# Side-chain swaps in a nanobody designed against an NTF2 family protein

The target was a nuclear transport factor 2 (NTF2) family protein from *Paenibacillus tarimensis*, possibly one domain of it. Its site combined helices, strands and loops, including the C-terminal tail.

Target sequence: MSQHAMQELFHKFCQSILEKNMDDFFELFDDEAVFEYPYAPNGYTERMEGKEAIVRHLKDFPQQVDITQFGEPSFYFTLDPSVMIVEFEVTDGRMLSTGKPYLQKYISVIKTKNSKIIHYKDYWNPLVALAAMQGEMQQQAF

Starting nanobody sequence: DVQLVESGGGLVQPGGSLRLSCAASESLSIFSLLAWYRQGPGEQRELVAVINSVGSTKYADSVKGRFTISRDNAKNMVYLLMSNLRPEDTAVYYCNREGSDPWGQGTQVTVSS

Predicted starting complex, target first:
């Protein structure tokens, strides 16, 4: 993909999260795509192999974390034209179980093929995630 | 789908204790909520207890002080320790992620004198 096309793909990634449109989100991925959390602490999911696994693990993300605004991304291109690195952050968001702010910072390493994501490495700060989950949980509904 | 298999149910006398176990087929997301639900005869399924990845919990008023939910993330296990059981606790107990399909078979708990 061109650099412009990869940047456009990332904007669709962010927009689908902001809109809570998980069907659009999953359409960005190849059927055999891999999604990773390289900084996930031991005992939590670190790797999802295939689109079915990605759907299984991420379909509920909008009910877990409410991201309402991202900051401006910084794009970095590599010697491999299929790979892009993006720095970006949540500027407005909330951990829904506790109601606490969730102001996460990301580095994403994204590999594409045939206009789809084939590998997504989602680097985030686990201390921010753990801190947002501490404390009194709000009432849960079915 | 991630499979959640309940076990540890049985017949117990009023005032007794029972420990339910739930085995997940794979590791769960750091953001996942896990819960125990129960469904009594002719009743709707109701939330009993919830736990998040860091061990924060919430309980239904009807079981608060008597039931304890816990999890072992390294073993992909969730537990429900039930104490001072009453006949009204009789139900099929289900372990589930945030109340979403699919549901397991559950494990029967019967509290009877």
């Amino acid at each position: 993909m061109s650099q412009h096309a990869m940047q456009e793909l990332f904007h669709k990634f962010c927009q689908s999260i902001l809109e809570k449109n998980m069907d659009d989100f999953f359409e960005l991925f190849d059927d055999e795509a891999v999604f990773e959390y390289p900084y996930a602490p031991n005992g939590y999911t670190e790797r999802m192999e295939g689109k079915e696994a990605i759907v299984r693990h991420l379909k509920d993300f909008p009910q877990q974390v409410d991201i309402t605004q991202f900051g401006e991304p910084s794009f970095y291109f590599t010697l491999d034209p299929s790979v892009m690195i993006v720095e970006f952050e949540v500027t407005d968001g909330r951990m829904l179980s506790t109601g606490k702010p969730y102001l996460q910072k990301y580095i994403s390493v994204i590999k594409t093929k045939n206009s789809k994501i084939i590998h997504y490495k989602d680097y985030w700060n686990p201390l921010v995630a753990l801190a947002a989950m501490q404390g009194e949980m709000q009432q849960q509904a079915f | 789908d991630v499979q959640l298999v309940e076990s540890g149910g049985g017949l117990v006398q009023p005032g007794g204790s029972l420990r339910l176990s739930c085995a997940a087929s794979e590791s769960l997301s750091i953001f996942s909520l896990l819960a125990w639900y129960r469904q009594g005869p002719g009743e709707q399924r109701e939330l009993v207890a919830v736990i998040n990845s860091v061990g924060s919990t919430k309980y239904a008023d009807s079981v608060k002080g008597r039931f304890t939910i816990s999890r072992d993330n390294a073993k992909n296990m969730v537990y429900l320790l039930m104490s001072n059981l009453r006949p009204e606790d009789t139900a099929v107990y289900y372990c589930n992620r945030e109340g979403s399909d699919p549901w397991g078979q559950g494990t029967q708990v019967t509290v009877s004198s």

The target's Tyr44–Thr45 loop and helical Arg56–Gln64 stretch faced the binder's CDR1, while target Met133–Met137 faced CDR2. Numbering is sequential, not an antibody scheme. Each trial swapped binder residues in the parent, the best design so far, and was compared with it. All structures and outcomes here are model predictions, plausible but experimentally untested.

## Trial 1. CDR2

Ser53Ala/Ser56Arg improved predicted binding and became the parent. Ala53 kept its backbone hydrogen bond to target Tyr44 and added packing against target Met133, plausibly suiting this nonpolar spot. The new arginine traded bonds to the target backbone for a hydrogen bond and packing with target Gln134. Neither swap was tested alone.

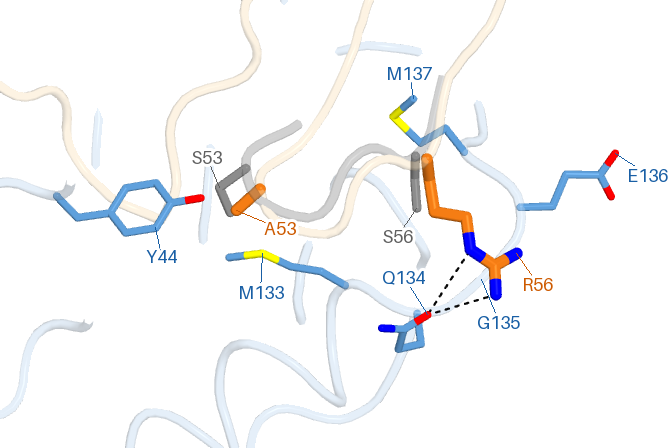
Ser56Arg and Ser53Ala near target Tyr44, Met133 and Gln134, with old side chains gray, new ones orange and target residues blue. These views use one predicted model apiece and draw its polar contacts as dashes; the text counts only contacts that most of the models share.

## Trial 2. CDR1 and CDR2

Leu33His/Ala53Phe/Val54Asn/Lys58Trp was computed to be strongly unfavorable, leaving no reliable pose. Binder Leu33 had packed against target Ser97 and Phe142, and Val54 against target Leu130, Met133 and Gln134. Polar replacements there, or aromatic bulk at 53 and 58, could have been responsible.

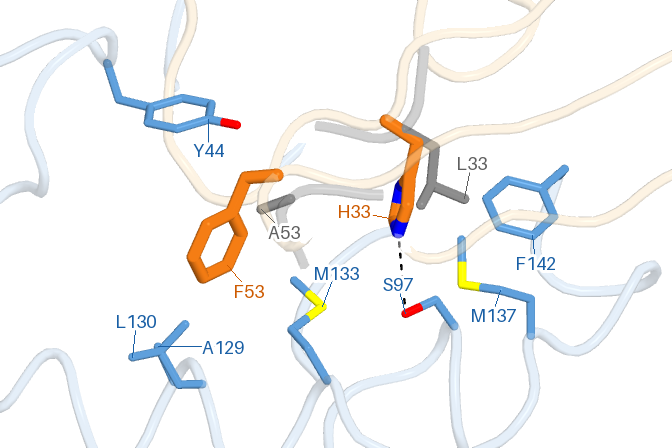
Ala53Phe and Leu33His near target Tyr44, Ser97 and Met133.

## Trial 3. CDR1 and CDR2

Ile30Tyr/Ser32Leu/Asn52Val/Lys58Trp was a far poorer predicted binder, without a dependable placement. Binder Ile30 had nestled among target Pro41, Tyr44, Trp124, Leu130 and Met133, where tyrosine may not fit. Valine also could not reproduce Asn52's side-chain hydrogen bond to the target Met133 backbone.

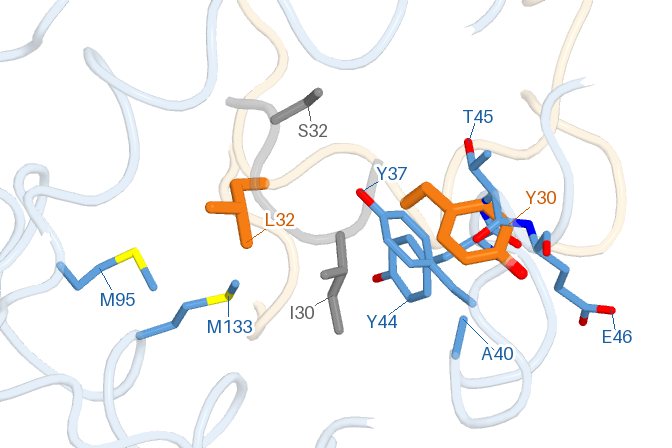
Ile30Tyr and Ser32Leu overlaid on the parent's pose, near target Tyr44 and Met133.

## Trial 4. CDR3

Asp101Glu left predicted binding essentially unchanged and was not kept. Both acids only grazed target Lys59, so the extra length apparently offered little.

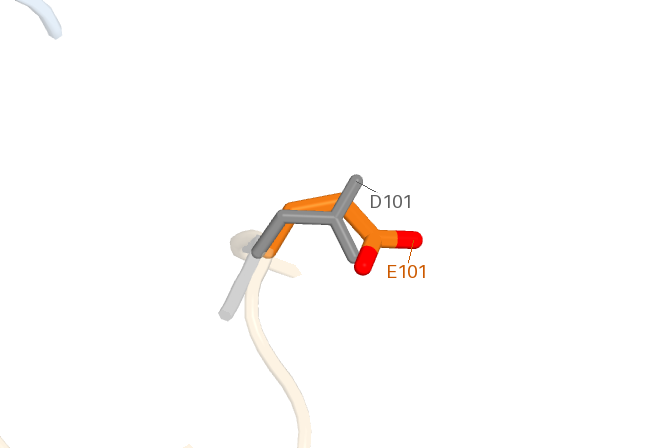
Asp101Glu, with no target residue close enough to draw.

## Trial 5. CDR1 and CDR3

Leu33Phe/Asp101Ser reduced predicted binding. Phenylalanine retained leucine's contact with target Ser97 but lost target Phe142, while serine removed a charge at the interface's edge. This trial could not separate their effects.

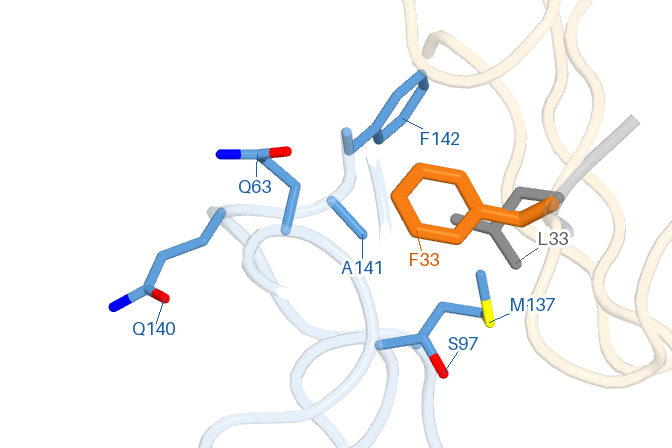
Leu33Phe near target Ser97, Met137 and Phe142.

## Trial 6. CDR3

With Ser100Tyr, predicted binding stayed about level, and the parent was retained. The ring packed against target Asp60, which serine had only brushed, but covering a charged residue evidently added little.

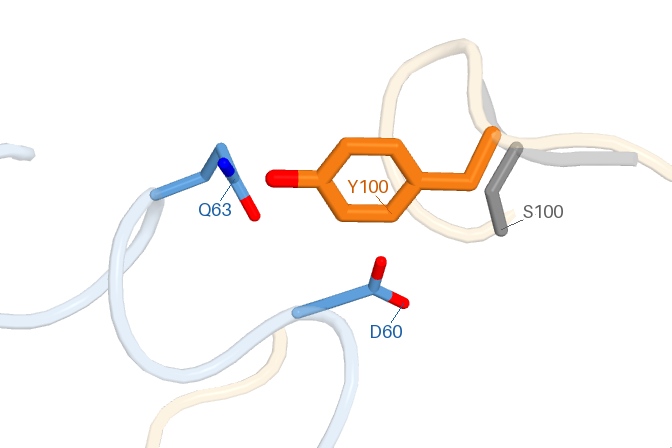
Ser100Tyr beside target Asp60 and Gln63.

## Trial 7. CDR1

Ser32Arg sharply reduced predicted binding, and no trustworthy pose emerged. The small serine had lightly touched target Gln64. Arginine probably needed more room than this position offered, despite the nearby negative charge of target Asp60.

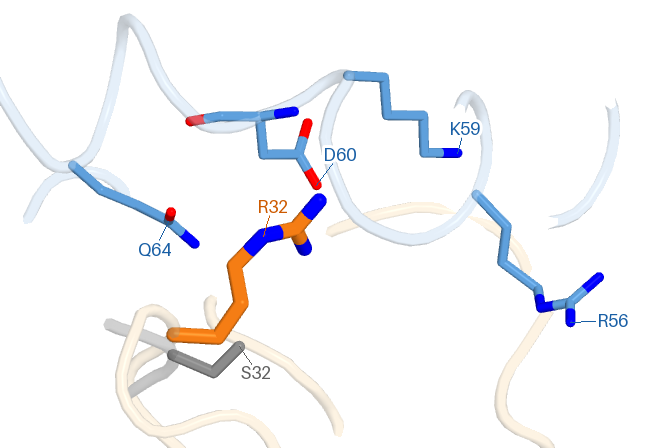
Ser32Arg superimposed on the parent's pose, near target Asp60 and Gln64.

## Trial 8. Across the CDRs

Leu33Ile/Ile51Trp/Arg56Gly/Asp101Glu was computed to be highly unfavorable. Ile33 lost contact with target Phe142, Gly56 gave up the interactions with target Gln134, and Trp51 found no stable partner. Asp101Glu had been neutral alone, so the other swaps were likelier causes.

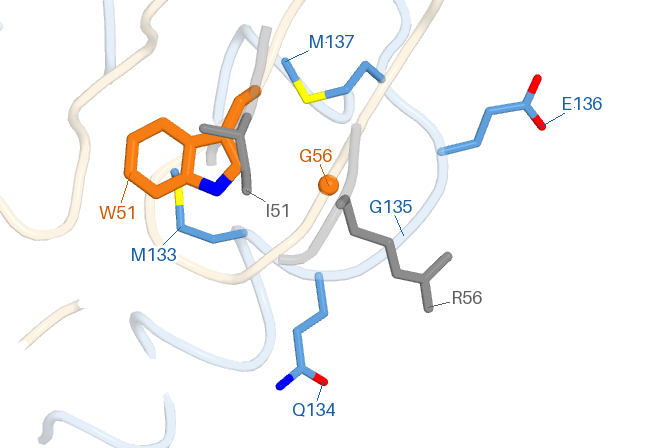
Arg56Gly and Ile51Trp near target Gln134 and Met137.

## Trial 9. CDR1 and CDR2

Leu28Val/Ser29Ala/Leu33Gly/Thr57Asn gave a much poorer predicted binder. Val28 preserved the backbone hydrogen bonds to target Thr45, and binder positions 29 and 57 remained marginal. The clearest loss was at 33, where glycine had no side chain to pack against target Ser97 and Phe142.

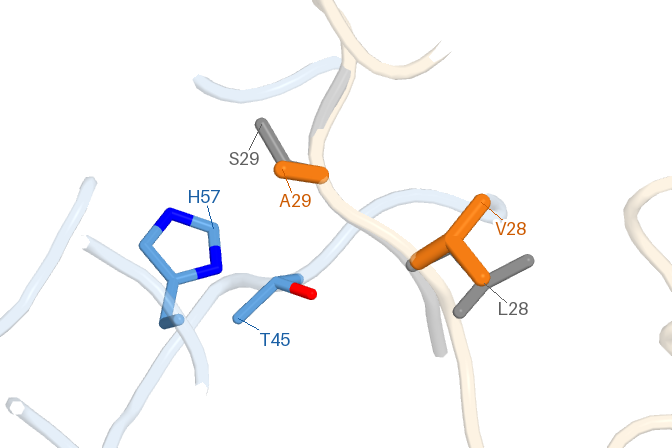
Leu28Val and Ser29Ala beside target Thr45 and His57.

## Trial 10. CDR2 and CDR3

Arg56Val/Gly99Asn/Ser100Tyr/Asp101Glu was computed to be favorable and was carried forward. Valine packed against target Gln134 without arginine's hydrogen bond, suggesting that bond was dispensable, and binder Leu33 gained contact with target Met137. None of the new CDR3 residues touched the target consistently, so the contacts did not clearly explain the gain.

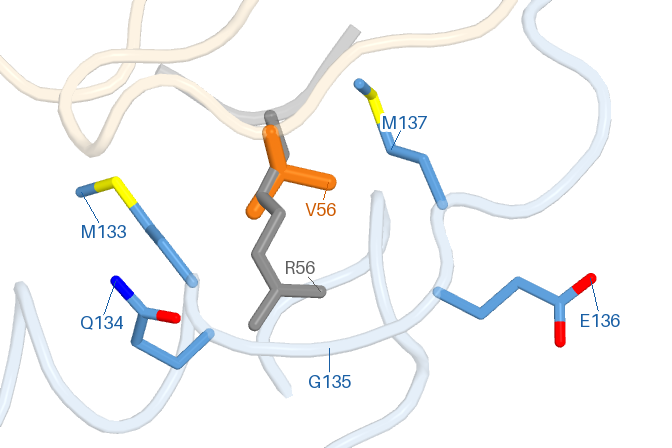
Arg56Val near target Gln134 and Met137.

## Trial 11. CDR1

Predicted binding was greatly reduced by Leu28Ile/Ile30Lys, which yielded no credible pose. Lysine would bring a charge among target Pro41, Tyr44, Trp124, Leu130 and Met133, a likely cost, although the swap at 28 may have contributed.

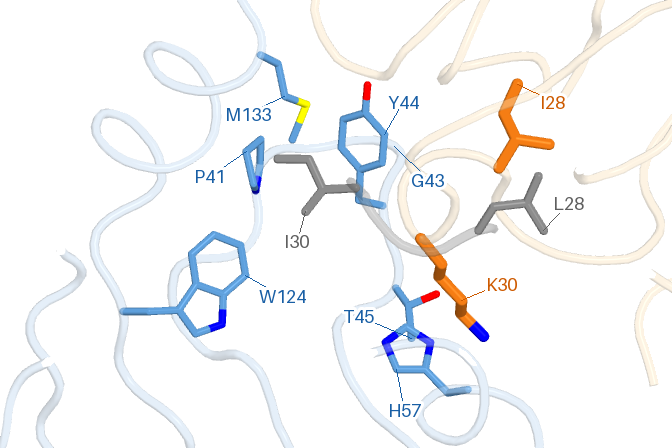
Ile30Lys and Leu28Ile laid onto the parent's pose, near target Tyr44, Thr45 and Trp124.

## Trial 12. CDR1

Leu33Phe alone made a far poorer predicted binder. Both side chains packed against target Ser97 and Met137, so lost contacts were not the explanation. The rigid ring may have fitted less well, consistent with trial 5.

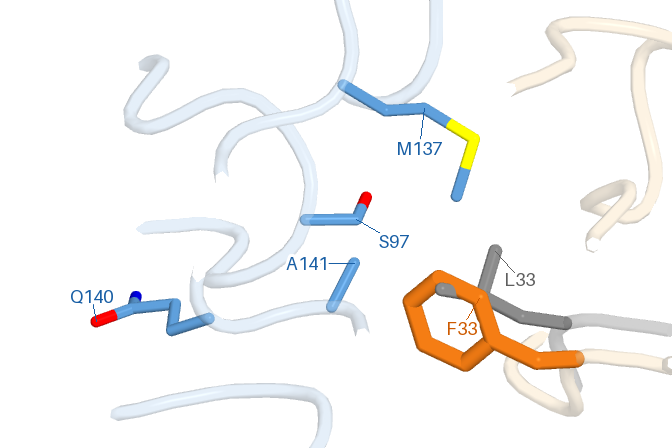
Leu33Phe near target Ser97 and Met137.

## Trial 13. CDR1 and CDR2

Ser27Thr/Val50Ile barely changed predicted binding and was set aside. Thr27 added a hydrogen bond to target Thr45, and Ile50 extended its packing from target Met137 to Gln140 and Phe142. These conservative swaps enlarged the interface without a net computed benefit.

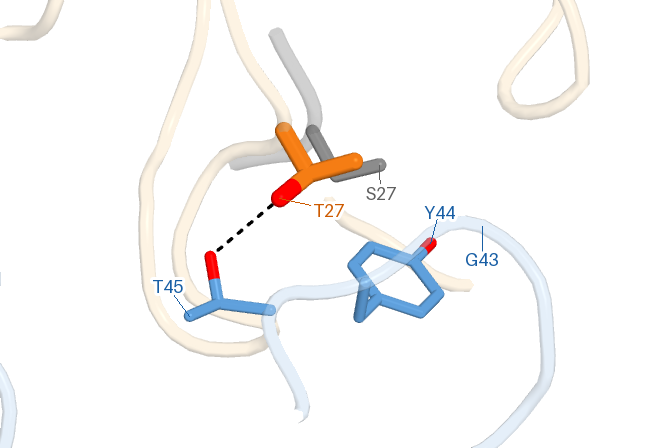
Ser27Thr beside target Tyr44 and Thr45.

## Trial 14. CDR1 and CDR2

Leu33Asn/Val54Phe was computed to be very unfavorable, and its placement was uncertain. Asparagine replaced the nonpolar side chain against target Ser97 and Met137, while phenylalanine may have crowded target Leu130 and Met133, where valine had rested.

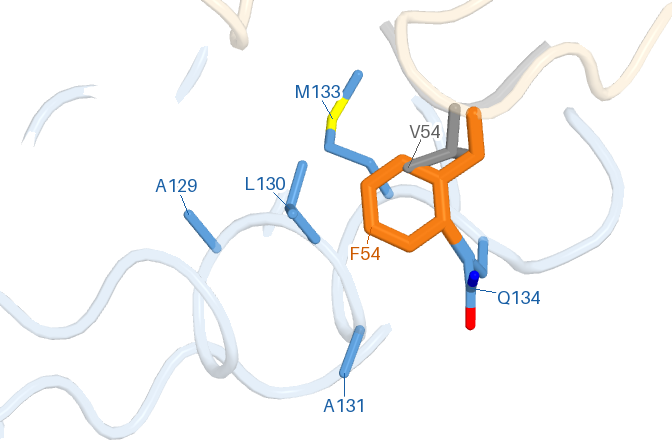
Val54Phe near target Leu130, Met133 and Gln134.

## Trial 15. CDR1

Ser32Tyr was a poorer predicted binder. Unlike serine, tyrosine hydrogen-bonded to the target His57 backbone and packed against target His57, Asp60 and Gln64. However, binder Ile30 lost target Met133, and Phe31 exchanged target Tyr102 for Trp124, suggesting that the added bulk disturbed its neighbors.

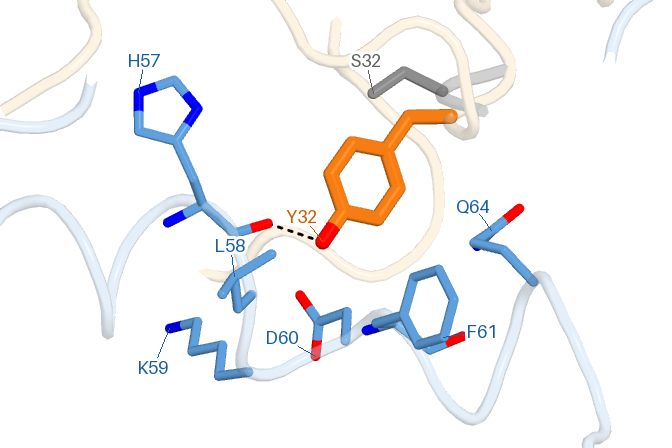
Ser32Tyr near target His57, Asp60 and Gln64.

## Trial 16. CDR1

Ser29Leu/Phe31Tyr greatly reduced predicted binding. Leu29 gained packing against target Tyr37, Thr45, His57 and Leu58, but Tyr31 lost phenylalanine's contacts with target Tyr102, Ala129 and Met133. Either the hydroxyl suited this largely nonpolar pocket poorly or leucine shifted the loop.

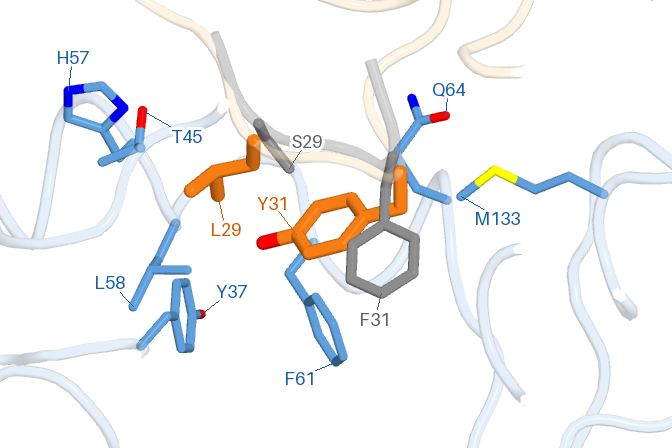
Phe31Tyr and Ser29Leu near target Tyr37, His57 and Phe61.

## Trial 17. CDR1 and CDR2

Leu28Ile/Ser29Asn/Ile30Lys/Lys58Leu was a much poorer predicted binder, with no convincing pose. It repeated the swaps of trial 11, again placing charge at a hydrophobic position, and removed the amine with which binder Lys58 had bonded to the target Met137 backbone.

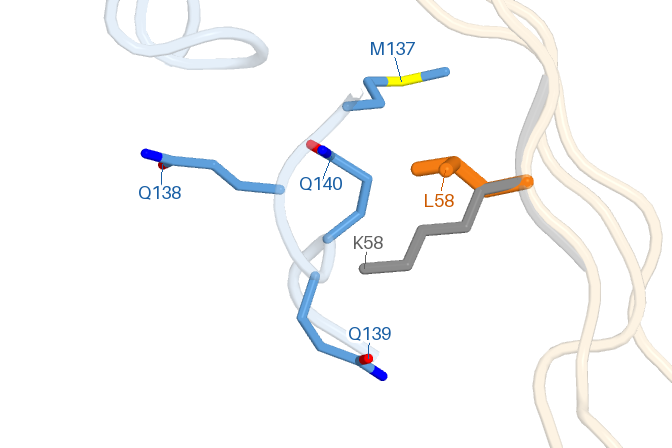
Lys58Leu overlaid on the parent's pose, near target Met137 and Gln140.

## Trial 18. CDR1

Leu28Gln improved predicted binding and was kept. Position 28 retained its backbone hydrogen bonds to target Thr45. Nearby, binder Glu26, Ser29 and Ser32 gained hydrogen bonds to target His57, Thr45 and Gln64, respectively, although binder Phe31 lost target Tyr102 and Ala129. Glutamine may have helped indirectly, by letting the loop settle differently.

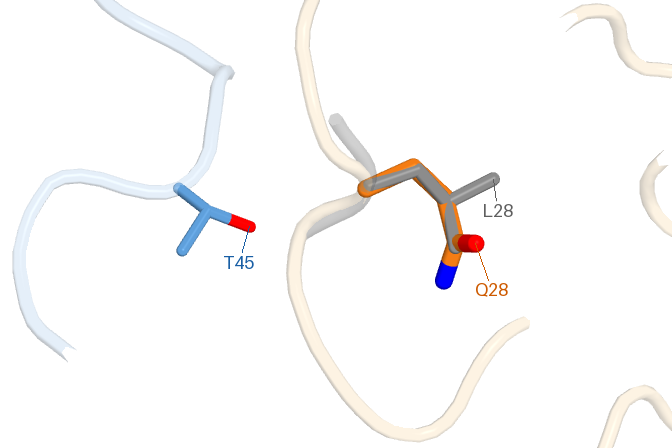
Leu28Gln beside target Thr45.

## The final design and what the predictions favor

The best design carried Leu28Gln/Ser53Ala/Ser56Val/Gly99Asn/Ser100Tyr/Asp101Glu. It was a far better predicted binder than the start, with a confidently modelled interface.

Final sequence: DVQLVESGGGLVQPGGSLRLSCAASESQSIFSLLAWYRQGPGEQRELVAVINAVGVTKYADSVKGRFTISRDNAKNMVYLLMSNLRPEDTAVYYCNRENYEPWGQGTQVTVSS

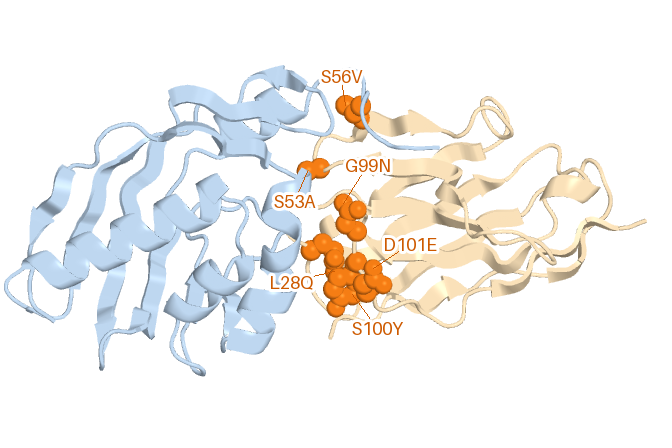
The final complex, with the target pale blue, the binder pale orange and side chains differing from the start as orange spheres.

The predictions favored a hydrophobic center in CDR1: Ile30 against target Pro41, Tyr44 and Trp124, Phe31 against target Phe61, Val65 and Met95, and Leu33 against target Ser97 and Met137. In CDR2, they favored compact nonpolar residues at 53, 54 and 56, along target Tyr44 and Leu130–Met137. Most of these preferences were inferred from combined swaps.

Polar contacts surrounded this center. The binder backbone at 27–29 bonded to target Thr45, with glutamine preferred over leucine at 28. Binder Asn52 and Lys58 bonded to the target backbone, while binder Glu26 and Arg97, never varied, formed salt bridges with target Arg56 and Asp60.

The predictions argued most directly against replacing the small Ser32 with bulky residues, or Leu33 with phenylalanine. Lysine or tyrosine at 30, tyrosine at 31 and polar residues at 33 also looked best avoided, though none was tested alone. Extra peripheral contacts brought little computed benefit, and preserving the central fit appeared to matter more.